Side-chain edits in a minibinder against an Asgard protein

The target was a molybdopterin dinucleotide-binding domain-containing protein from the Asgard group, and the binder a 92-residue helical minibinder.

Target sequence: MVTIMSEPIDVLEVILTTGRTIEQGITLAGIKISEEAREATGVCFMDPRDMDKLRLVANQNIEVRTTVGKIVVQAKESKDAPHEGIIFIPLGIYANWIIPTGKAGIGVPRFKGVKATIRKTKKSVPKVEDLIAKLLVVKNKEK

Starting design: SRLERLSYKILETMPDVDQLVDAILRVYRIMKDAKSAEDIQKNLKEWIEEVMGGDPRAKEILEALKTPEMWQDMAQIIFDNAIMAMKNRVGW

Predicted starting complex, target first:
Amino acid sequence: MVTIMSEPIDVLEVILTTGRTIEQGITLAGIKISEEAREATGVCFMDPRDMDKLRLVANQNIEVRTTVGKIVVQAKESKDAPHEGIIFIPLGIYANWIIPTGKAGIGVPRFKGVKATIRKTKKSVPKVEDLIAKLLVVKNKEK
Amino acid sequence: SRLERLSYKILETMPDVDQLVDAILRVYRIMKDAKSAEDIQKNLKEWIEEVMGGDPRAKEILEALKTPEMWQDMAQIIFDNAIMAMKNRVGW
């Protein structure tokens, strides 16, 4: 057998960024938050070359992991490529699930990037209501 | 952004985790149940007045939010930043 490409990878190291999108603004101007927010913000925009490294196609789910947690989101092809090694999750509960809190005690500058890893998963993108319920469990375990 | 800084002024009135959880749930309900940006404006304004009471910063916040779309953006920002504040408070 002849090796004809770089070794396929199961885990991609990336820099996670976040921010508001035009699509997010329009969708949130809509009336329903639960399913529209999941569709608008439970996504991760990736450079096509990064998707190829993971053998990932659009609309497949990925697990994004940082030092503070992990979340499942749906992969989308970025319209703003090239930006290999940089992923974007729109501002929302999914991005906030895995970004560290800031030194000022509330937030981190979202554009400045957070180290993350990505792997393909068959798990579903969680519902916003399920994420909120998990926050209530975390509250009960406060130190 | 200016809206984010204003959201922090609201959240600073909530030192208790229970207050942050209440904010998350209430603002989520306001956004979920809204039929328009004007619904968000009405209900979020009432909520801010309720939680800030006589805090003089409430007037600054209310005056800064000129359009229903700004109120809708503010609701999302409060929701997101309340989650981050709660995470910080419990040591997530």
């Amino acid at each position: 057998m002849v090796t004809i490409m770089s070794e396929p990878i199961d885990v991609l190291e990336v820099i996670l960024t976040t921010g508001r999108t035009i699509e997010q603004g329009i969708t949130l101007a809509g009336i329903k938050i639960s399913e529209e927010a999941r569709e608008a913000t439970g996504v991760c925009f990736m450079d096509p070359r990064d998707m190829d490294k993971l053998r990932l196609v659009a609309n497949q789910n990925i697990e994004v992991r940082t030092t503070v947690g992990k979340i499942v989101v749906q992969a989308k092809e970025s319209k703003d490529a090239p930006h290999e090694g940089i992923i974007f999750i729109p501002l929302g509960i999914y991005a906030n699930w895995i970004i560290p809190t800031g030194k000022a005690g509330i937030g981190v500058p979202r554009f400045k990037g957070v180290k993350a890893t990505i792997r393909k998963t068959k798990k579903s993108v969680p519902k916003v209501e399920d994420l909120i319920a998990k926050l209530l469990v975390v509250k009960n375990k406060e130190k | 952004s200016r809206l984010e800084r204003l959201s922090y002024k609201i959240l600073e009135t909530m030192p208790d985790v229970d207050q942050l959880v209440d904010a998350i749930l209430r603002v989520y309900r306001i956004m979920k149940d809204a039929k328009s940006a004007e619904d968000i404006q009405k209900n979020l304004k009432e909520w801010i007045e309720e939680v800030m009471g006589g805090d003089p910063r409430a007037k600054e916040i209310l005056e800064a939010l000129k359009t229903p779309e700004m109120w809708q953006d503010m609701a999302q920002i409060i929701f997101d930043n309340a989650i981050m504040a709660m995470k910080n408070r419990v040591g997530w």

Nothing was measured experimentally; all structures and binding outcomes were computed predictions.

Binder helix 5 supplied most of the starting contacts: Phe79 and Ile83 rested on target Ile93, while Met84 and Lys87 met the stretch around target Asn96. Helix 2 lay along the target's C-terminal helix, and the terminal Trp92 reached target Trp97. Each variant was built on and compared with the reference, the best design so far. Edited residues belong to the binder, and their contact partners to the target.

1. Val17 touched target Lys139, and Asn88 touched Thr101 and Gly105. Consider V17N with N88Q, which tended to leave predicted binding alone, so the reference stayed. Asn17 added a hydrogen bond to the Lys139 backbone, but Gln88 only grazed Thr101 and the pose shifted. Gains and losses may have cancelled.

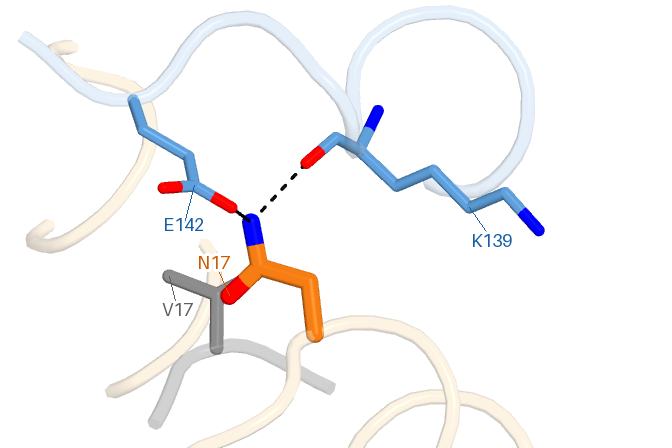
V17N beside target Lys139 and Glu142, with the old side chain gray, the new one orange and target residues blue. Each close-up shows one of several predicted models, with close polar atoms joined by dashes; a bond that most other predictions lack is treated as absent in the text.

2. G91S changed a loop glycine that had no steady target contact. Its predicted effect was reduced binding. No reliable pose emerged; glycine's flexibility may have helped position the binder's neighboring Trp92.

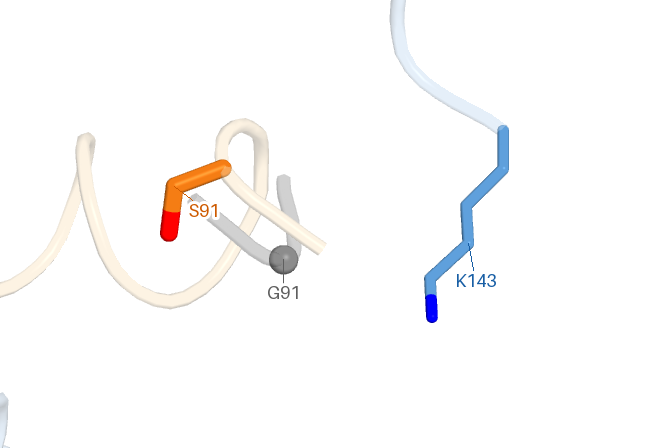
G91S, overlaid on the reference pose, near target Lys143.

3. N81M and M84K replaced Asn81, which lacked a steady partner, and Met84, which lay against target Asn96, Ile99 and Thr101. The prediction was probably a worse binder. It could not be placed confidently. Burying a charge at position 84 may have been costly, though neither edit was isolated.

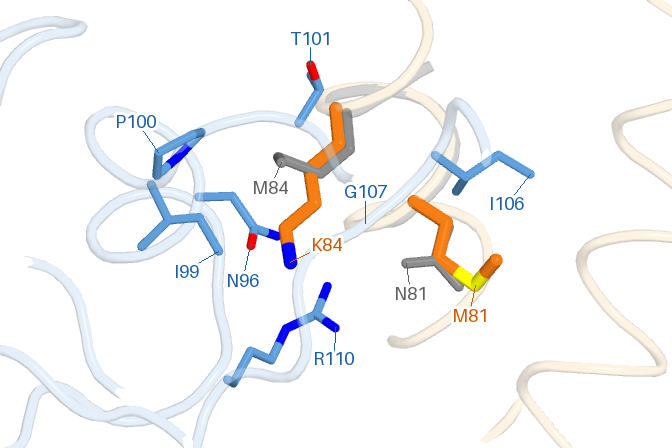
M84K and N81M, overlaid on the reference pose, near target Asn96, Ile99 and Thr101.

4. D18N, I83A and M84Q altered a salt bridge to target Lys139, a contact with Ile93 and the methionine's packing around Ile99, respectively. Against the reference, predicted binding was judged worse. The pose was uncertain, and lost charge pairing or lost nonpolar surface could each have contributed.

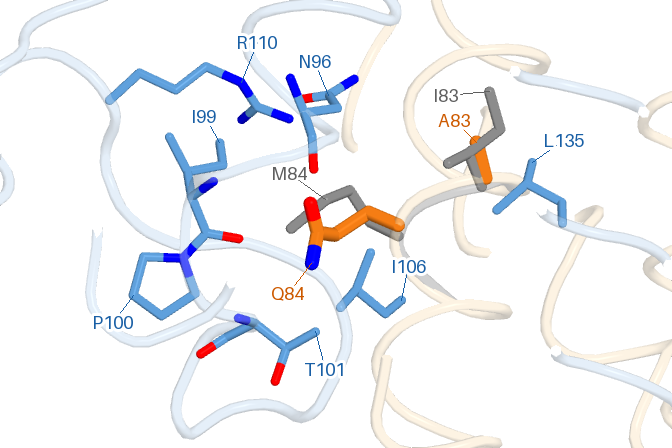
M84Q and I83A, overlaid on the reference pose, near target Asn96, Ile99 and Leu135.

5. V21L, F79M and W92F came together. Val21 had touched target Leu136 and Lys139; Phe79, Ile93 and Ile132; and Trp92, Trp97, Leu135 and Val138. There was reason to expect weaker binding. No dependable pose resulted, but all three replacements were hydrophobic, suggesting that shape mattered too.

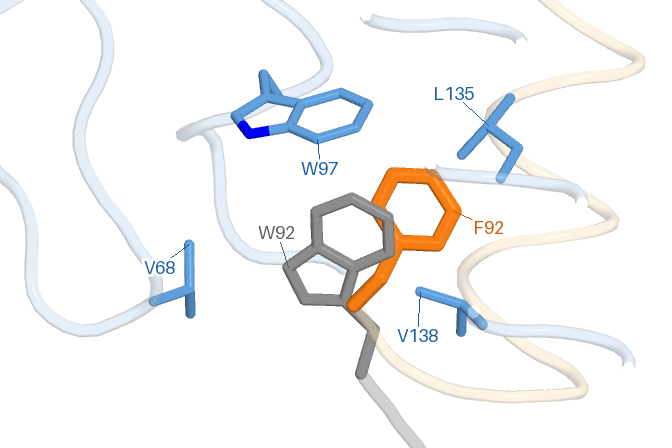
W92F with target Val68, Trp97, Leu135 and Val138.

6. M86F and N88K replaced a methionine on target Leu135 and Lys139 and an asparagine on Thr101 and Gly105. Taken together, they appeared to favor predicted binding greatly, and became the reference. Phe86 kept both partners and added Val138, Lys88 touched Thr101, and binder Trp92 gained a hydrogen bond to the Trp97 backbone. The ring plausibly covered the nonpolar patch better, though credit could not be divided.

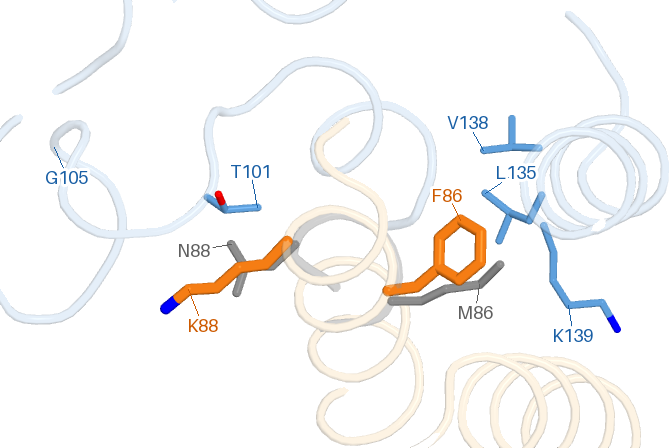
M86F and N88K with target Thr101, Leu135, Val138 and Lys139.

7. Trp92 now hydrogen-bonded to the backbones of target Val68 and Trp97, besides its packing. Consider W92F alone, which tended to worsen predicted binding sharply. The variant found no convincing pose. Phenylalanine is smaller and lacks the indole NH, so both packing and hydrogen bonding probably suffered.

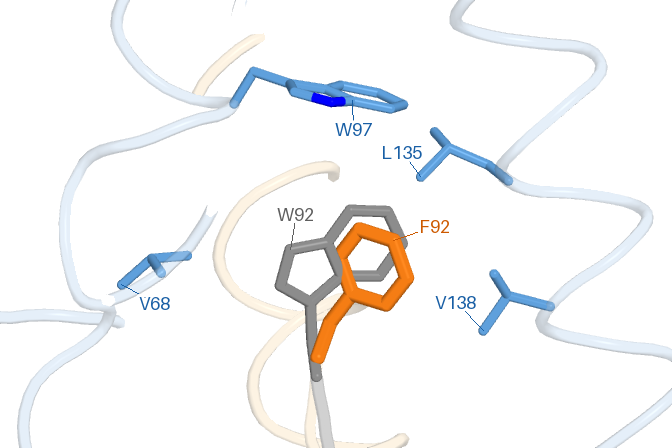
W92F with target Val68, Trp97, Leu135 and Val138.

8. V21A, Q72A and F86Y changed residues resting on target Leu136, on Leu28, and on Leu135, Val138 and Lys139, respectively. Their predicted effect was improved binding, and all three were carried forward. In a shifted pose, Tyr86 lay against Leu135, Leu136 and Lys139 and hydrogen-bonded to the Lys139 backbone, while both alanines only brushed the target. The hydroxyl may have helped, or the smaller side chains may have let the binder settle differently.

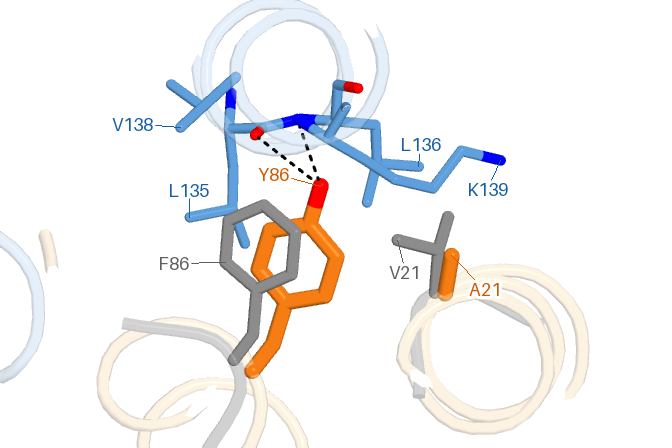
F86Y and V21A with target Leu135, Leu136, Val138 and Lys139.

9. D18E and K87L replaced the aspartate paired with target Lys139 and the lysine hydrogen-bonded to the Asn96 and Ile99 backbones. This was probably a far worse binder, by prediction. Glu18 touched Lys139 without a salt bridge, and Leu87 merely leaned on Asn96 and Leu135. Leucine's side chain cannot donate hydrogen bonds to carbonyls, a likely part of the cost.

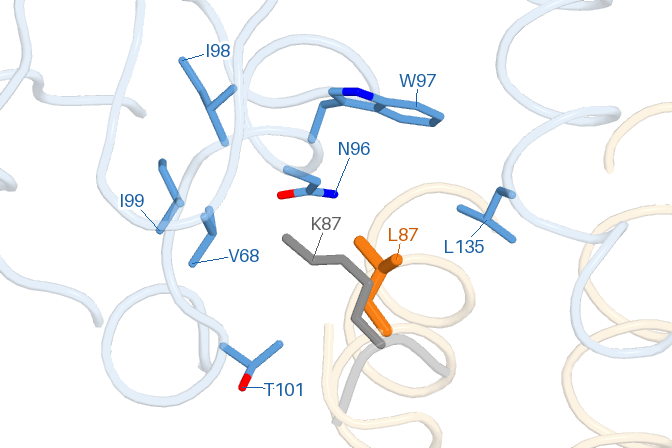
K87L with target Asn96, Ile99, Thr101 and Leu135.

10. Y8W, I83W and W92I changed Tyr8 on target Ile106, Ile83 on Ile93 and Leu135, and Trp92 on Trp97, Leu135 and Val138. Modelled binding was judged far worse. Trp8 kept Ile106 and Trp83 reached additional residues, but Ile92 retained only Val138. Crowding at position 83 or lost coverage at 92 may have outweighed the added contacts.

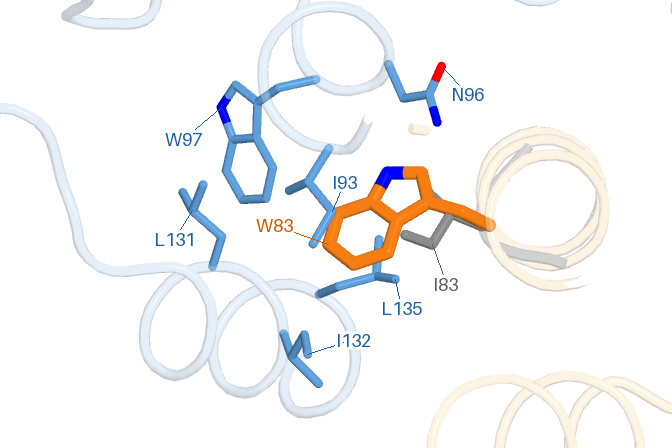
I83W with target Ile93, Asn96, Trp97, Leu131, Ile132 and Leu135.

11. M84L and K88Q replaced two residues touching target Thr101, with Met84 also on Asn96. There was reason to expect weaker binding. Gln88 kept Thr101, Leu84 held only Asn96, and binder Leu11 and Ala85 lost Ile106. Branched leucine perhaps lacked methionine's reach, although the lost charge at 88 could also have mattered.

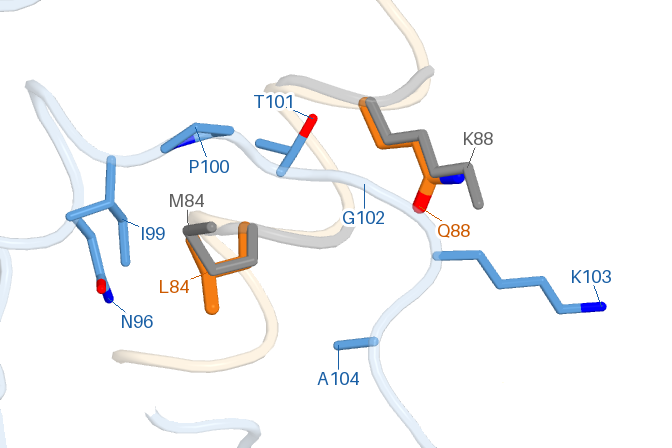
K88Q and M84L with target Asn96, Ile99 and Thr101.

12. E69R, K87E and G91A changed a glutamate grazing target Ala29, the lysine bonded to the Asn96 and Ile99 backbones, and the partnerless loop glycine. Together they appeared to disfavor predicted binding strongly. No trustworthy pose emerged. A carboxylate facing backbone carbonyls was a plausible cause, as was a stiffer loop.

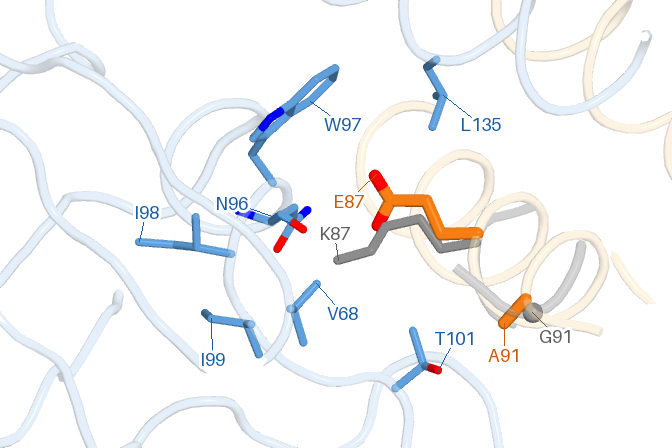
K87E and G91A, overlaid on the reference pose, near target Asn96, Trp97 and Ile99.

13. Asp80 hydrogen-bonded to target Asn96 through its own backbone. Consider D80L, which tended to improve predicted binding and became the reference. Leu80 preserved that bond and added packing against Leu91 and Gly92. This surface apparently suited a nonpolar side chain better than a charged one.

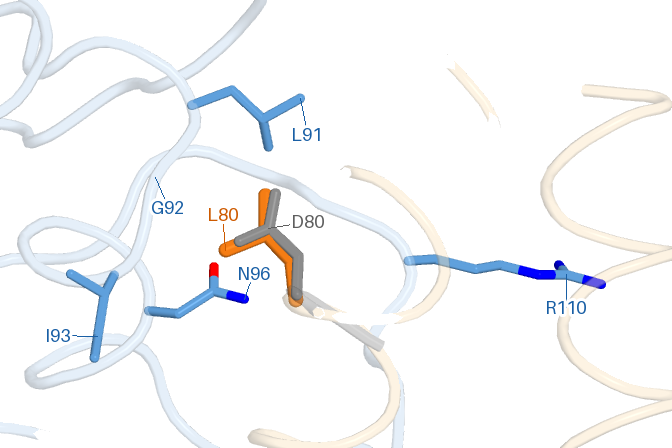
D80L with target Leu91, Gly92 and Asn96.

14. M84Q replaced a methionine now nestled among target Asn96, Ile99, Thr101, Val108 and Pro109. Its computed effect was reduced binding. Gln84 formed hydrogen bonds with Asn96 but lost the other partners, suggesting that polar bonds did not repay the loss of broad packing.

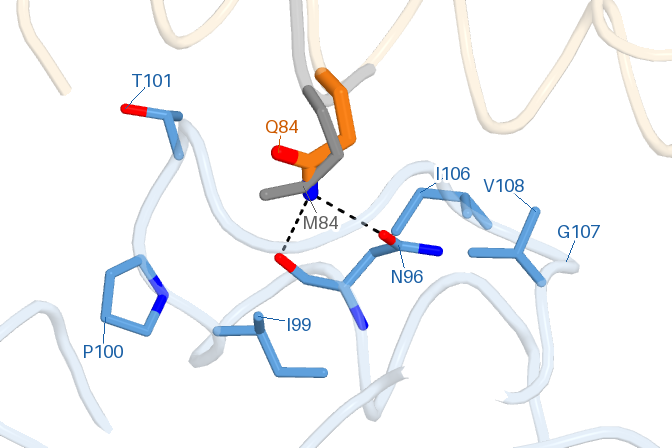
M84Q with target Asn96, Ile99, Thr101 and Val108.

15. S36D, A85T and Y86E changed a loop serine without steady contacts, an alanine on target Ile106, and a tyrosine now covering Leu135 and Leu136 and bonded to the latter's backbone. The prediction was probably a much worse binder. Asp36 found no partner, Thr85 skimmed Ile106 and Gly107, and Glu86 kept only Leu135. Trading a ring for a charge beside leucines seemed the likeliest problem.

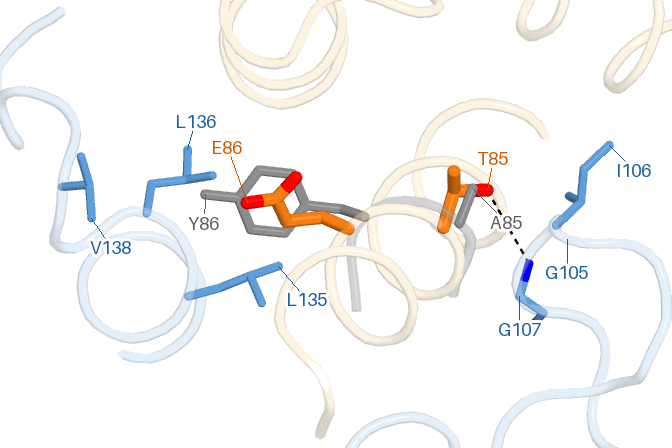
Y86E and A85T with target Ile106, Gly107, Leu135 and Leu136.

16. W92L alone removed the indole lying on target Trp97, Leu135 and Val138. Against the reference, predicted binding was judged worse. Leu92 reached only Val138, as isoleucine had, and was presumably too small to span the patch.

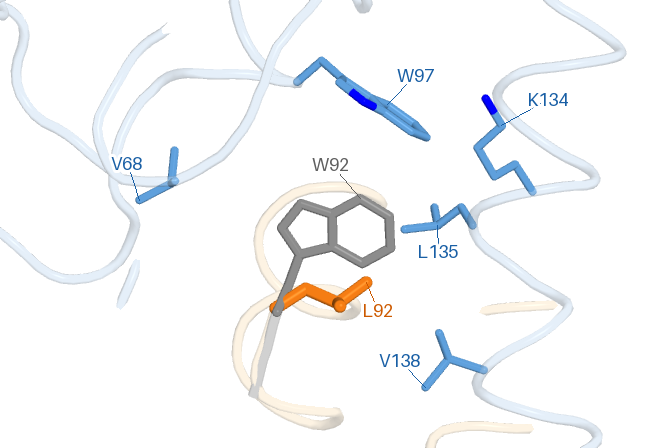
W92L with target Trp97, Leu135 and Val138.

17. M31V, A37L and M84Y changed Met31 on target Ile33, Ala37 with no steady contact, and Met84 in its niche around Ile99. There was reason to expect weaker binding. Val31 kept Ile33 and Leu37 grazed Leu28 and Ala29, but Tyr84 retained only Thr101. A rigid ring may not have fitted where methionine could bend.

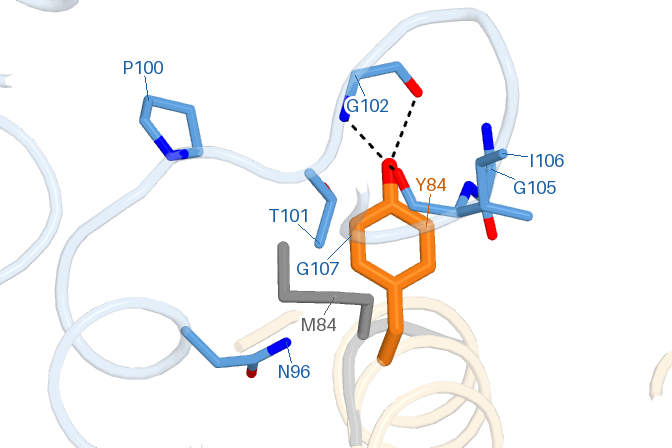
M84Y with target Asn96, Pro100 and Thr101.

18. I83H replaced the isoleucine against target Ile93 and Leu135. Taken on its own, it appeared to disfavor predicted binding. His83 touched Asn96, Trp97 and Leu135 but lost Ile93; a polar ring probably matched this hydrophobic site poorly.

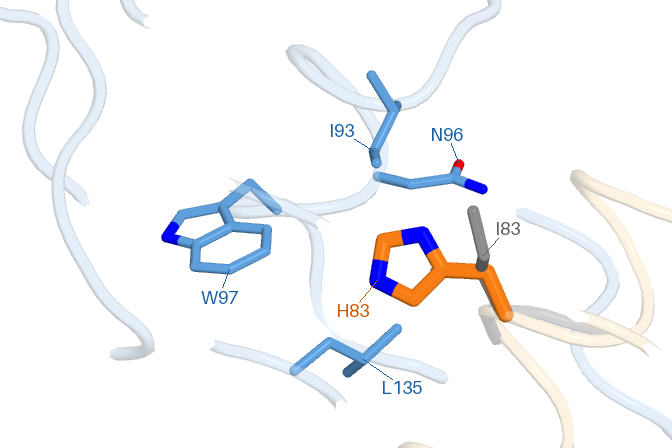
I83H with target Ile93, Asn96, Trp97 and Leu135.

19. At the same site on target Ile93 and Leu135, consider I83Y, which tended to worsen predicted binding greatly. Without a reliable pose, contacts could not explain the result, though the other rings tried here also suggested limited room.

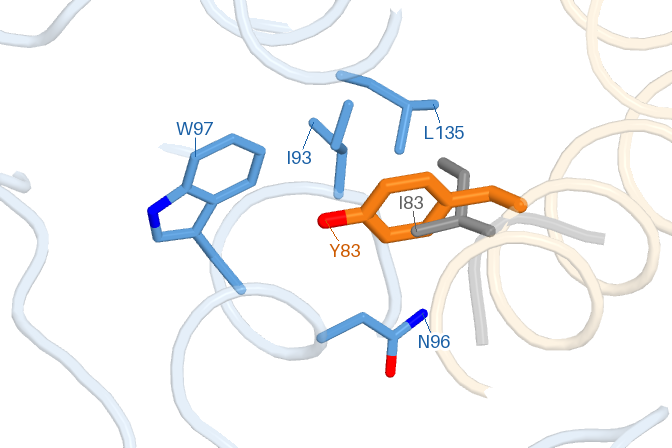
I83Y with target Ile93, Asn96, Trp97 and Leu135.

The best design was variant 13, which differed from the start by V21A, Q72A, D80L, M86Y and N88K. Its interface was modelled confidently, and its predicted binding was far better than the starting design's.

Final design: SRLERLSYKILETMPDVDQLADAILRVYRIMKDAKSAEDIQKNLKEWIEEVMGGDPRAKEILEALKTPEMWADMAQIIFLNAIMAYKKRVGW

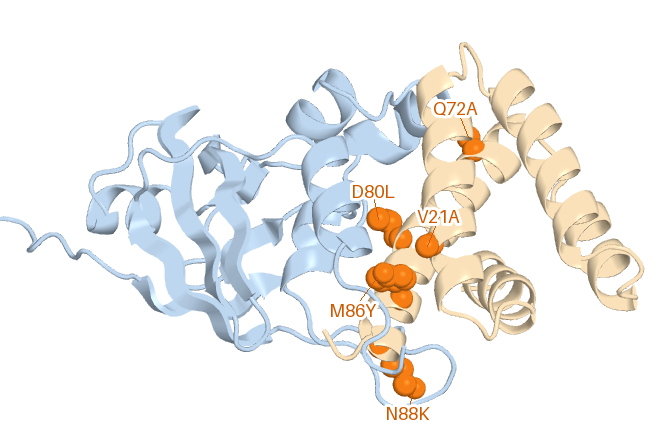
The final complex, with the target pale blue, the binder pale orange and side chains that differ from the start as orange spheres.

The predictions favored a binder whose helix 5 and tail combined fitted nonpolar packing with hydrogen bonds to the target backbone. Single edits supported leucine at 80 against target Leu91 and Gly92, isoleucine at 83 against Ile93 and Leu135, flexible methionine at 84, and glycine at 91 before a tryptophan spanning Trp97, Leu135 and Val138. Grouped edits pointed less directly to an aromatic residue at 86 and lysines at 87 and 88, with alanines accommodated at 21 and 72. In the final model, binder Lys87 bonded to the backbones of target Asn96, Trp97 and Ile99, and Lys88 to those of Lys103 and Gly105. Binder Tyr28 and Phe79 added packing, and Lys32 and Asp73 formed salt bridges with target Glu129 and Arg20, though none was tested alone. The predictions discouraged rings at 83, substitutes for methionine at 84, smaller residues at 92 and, less certainly, acidic residues at 86 or 87.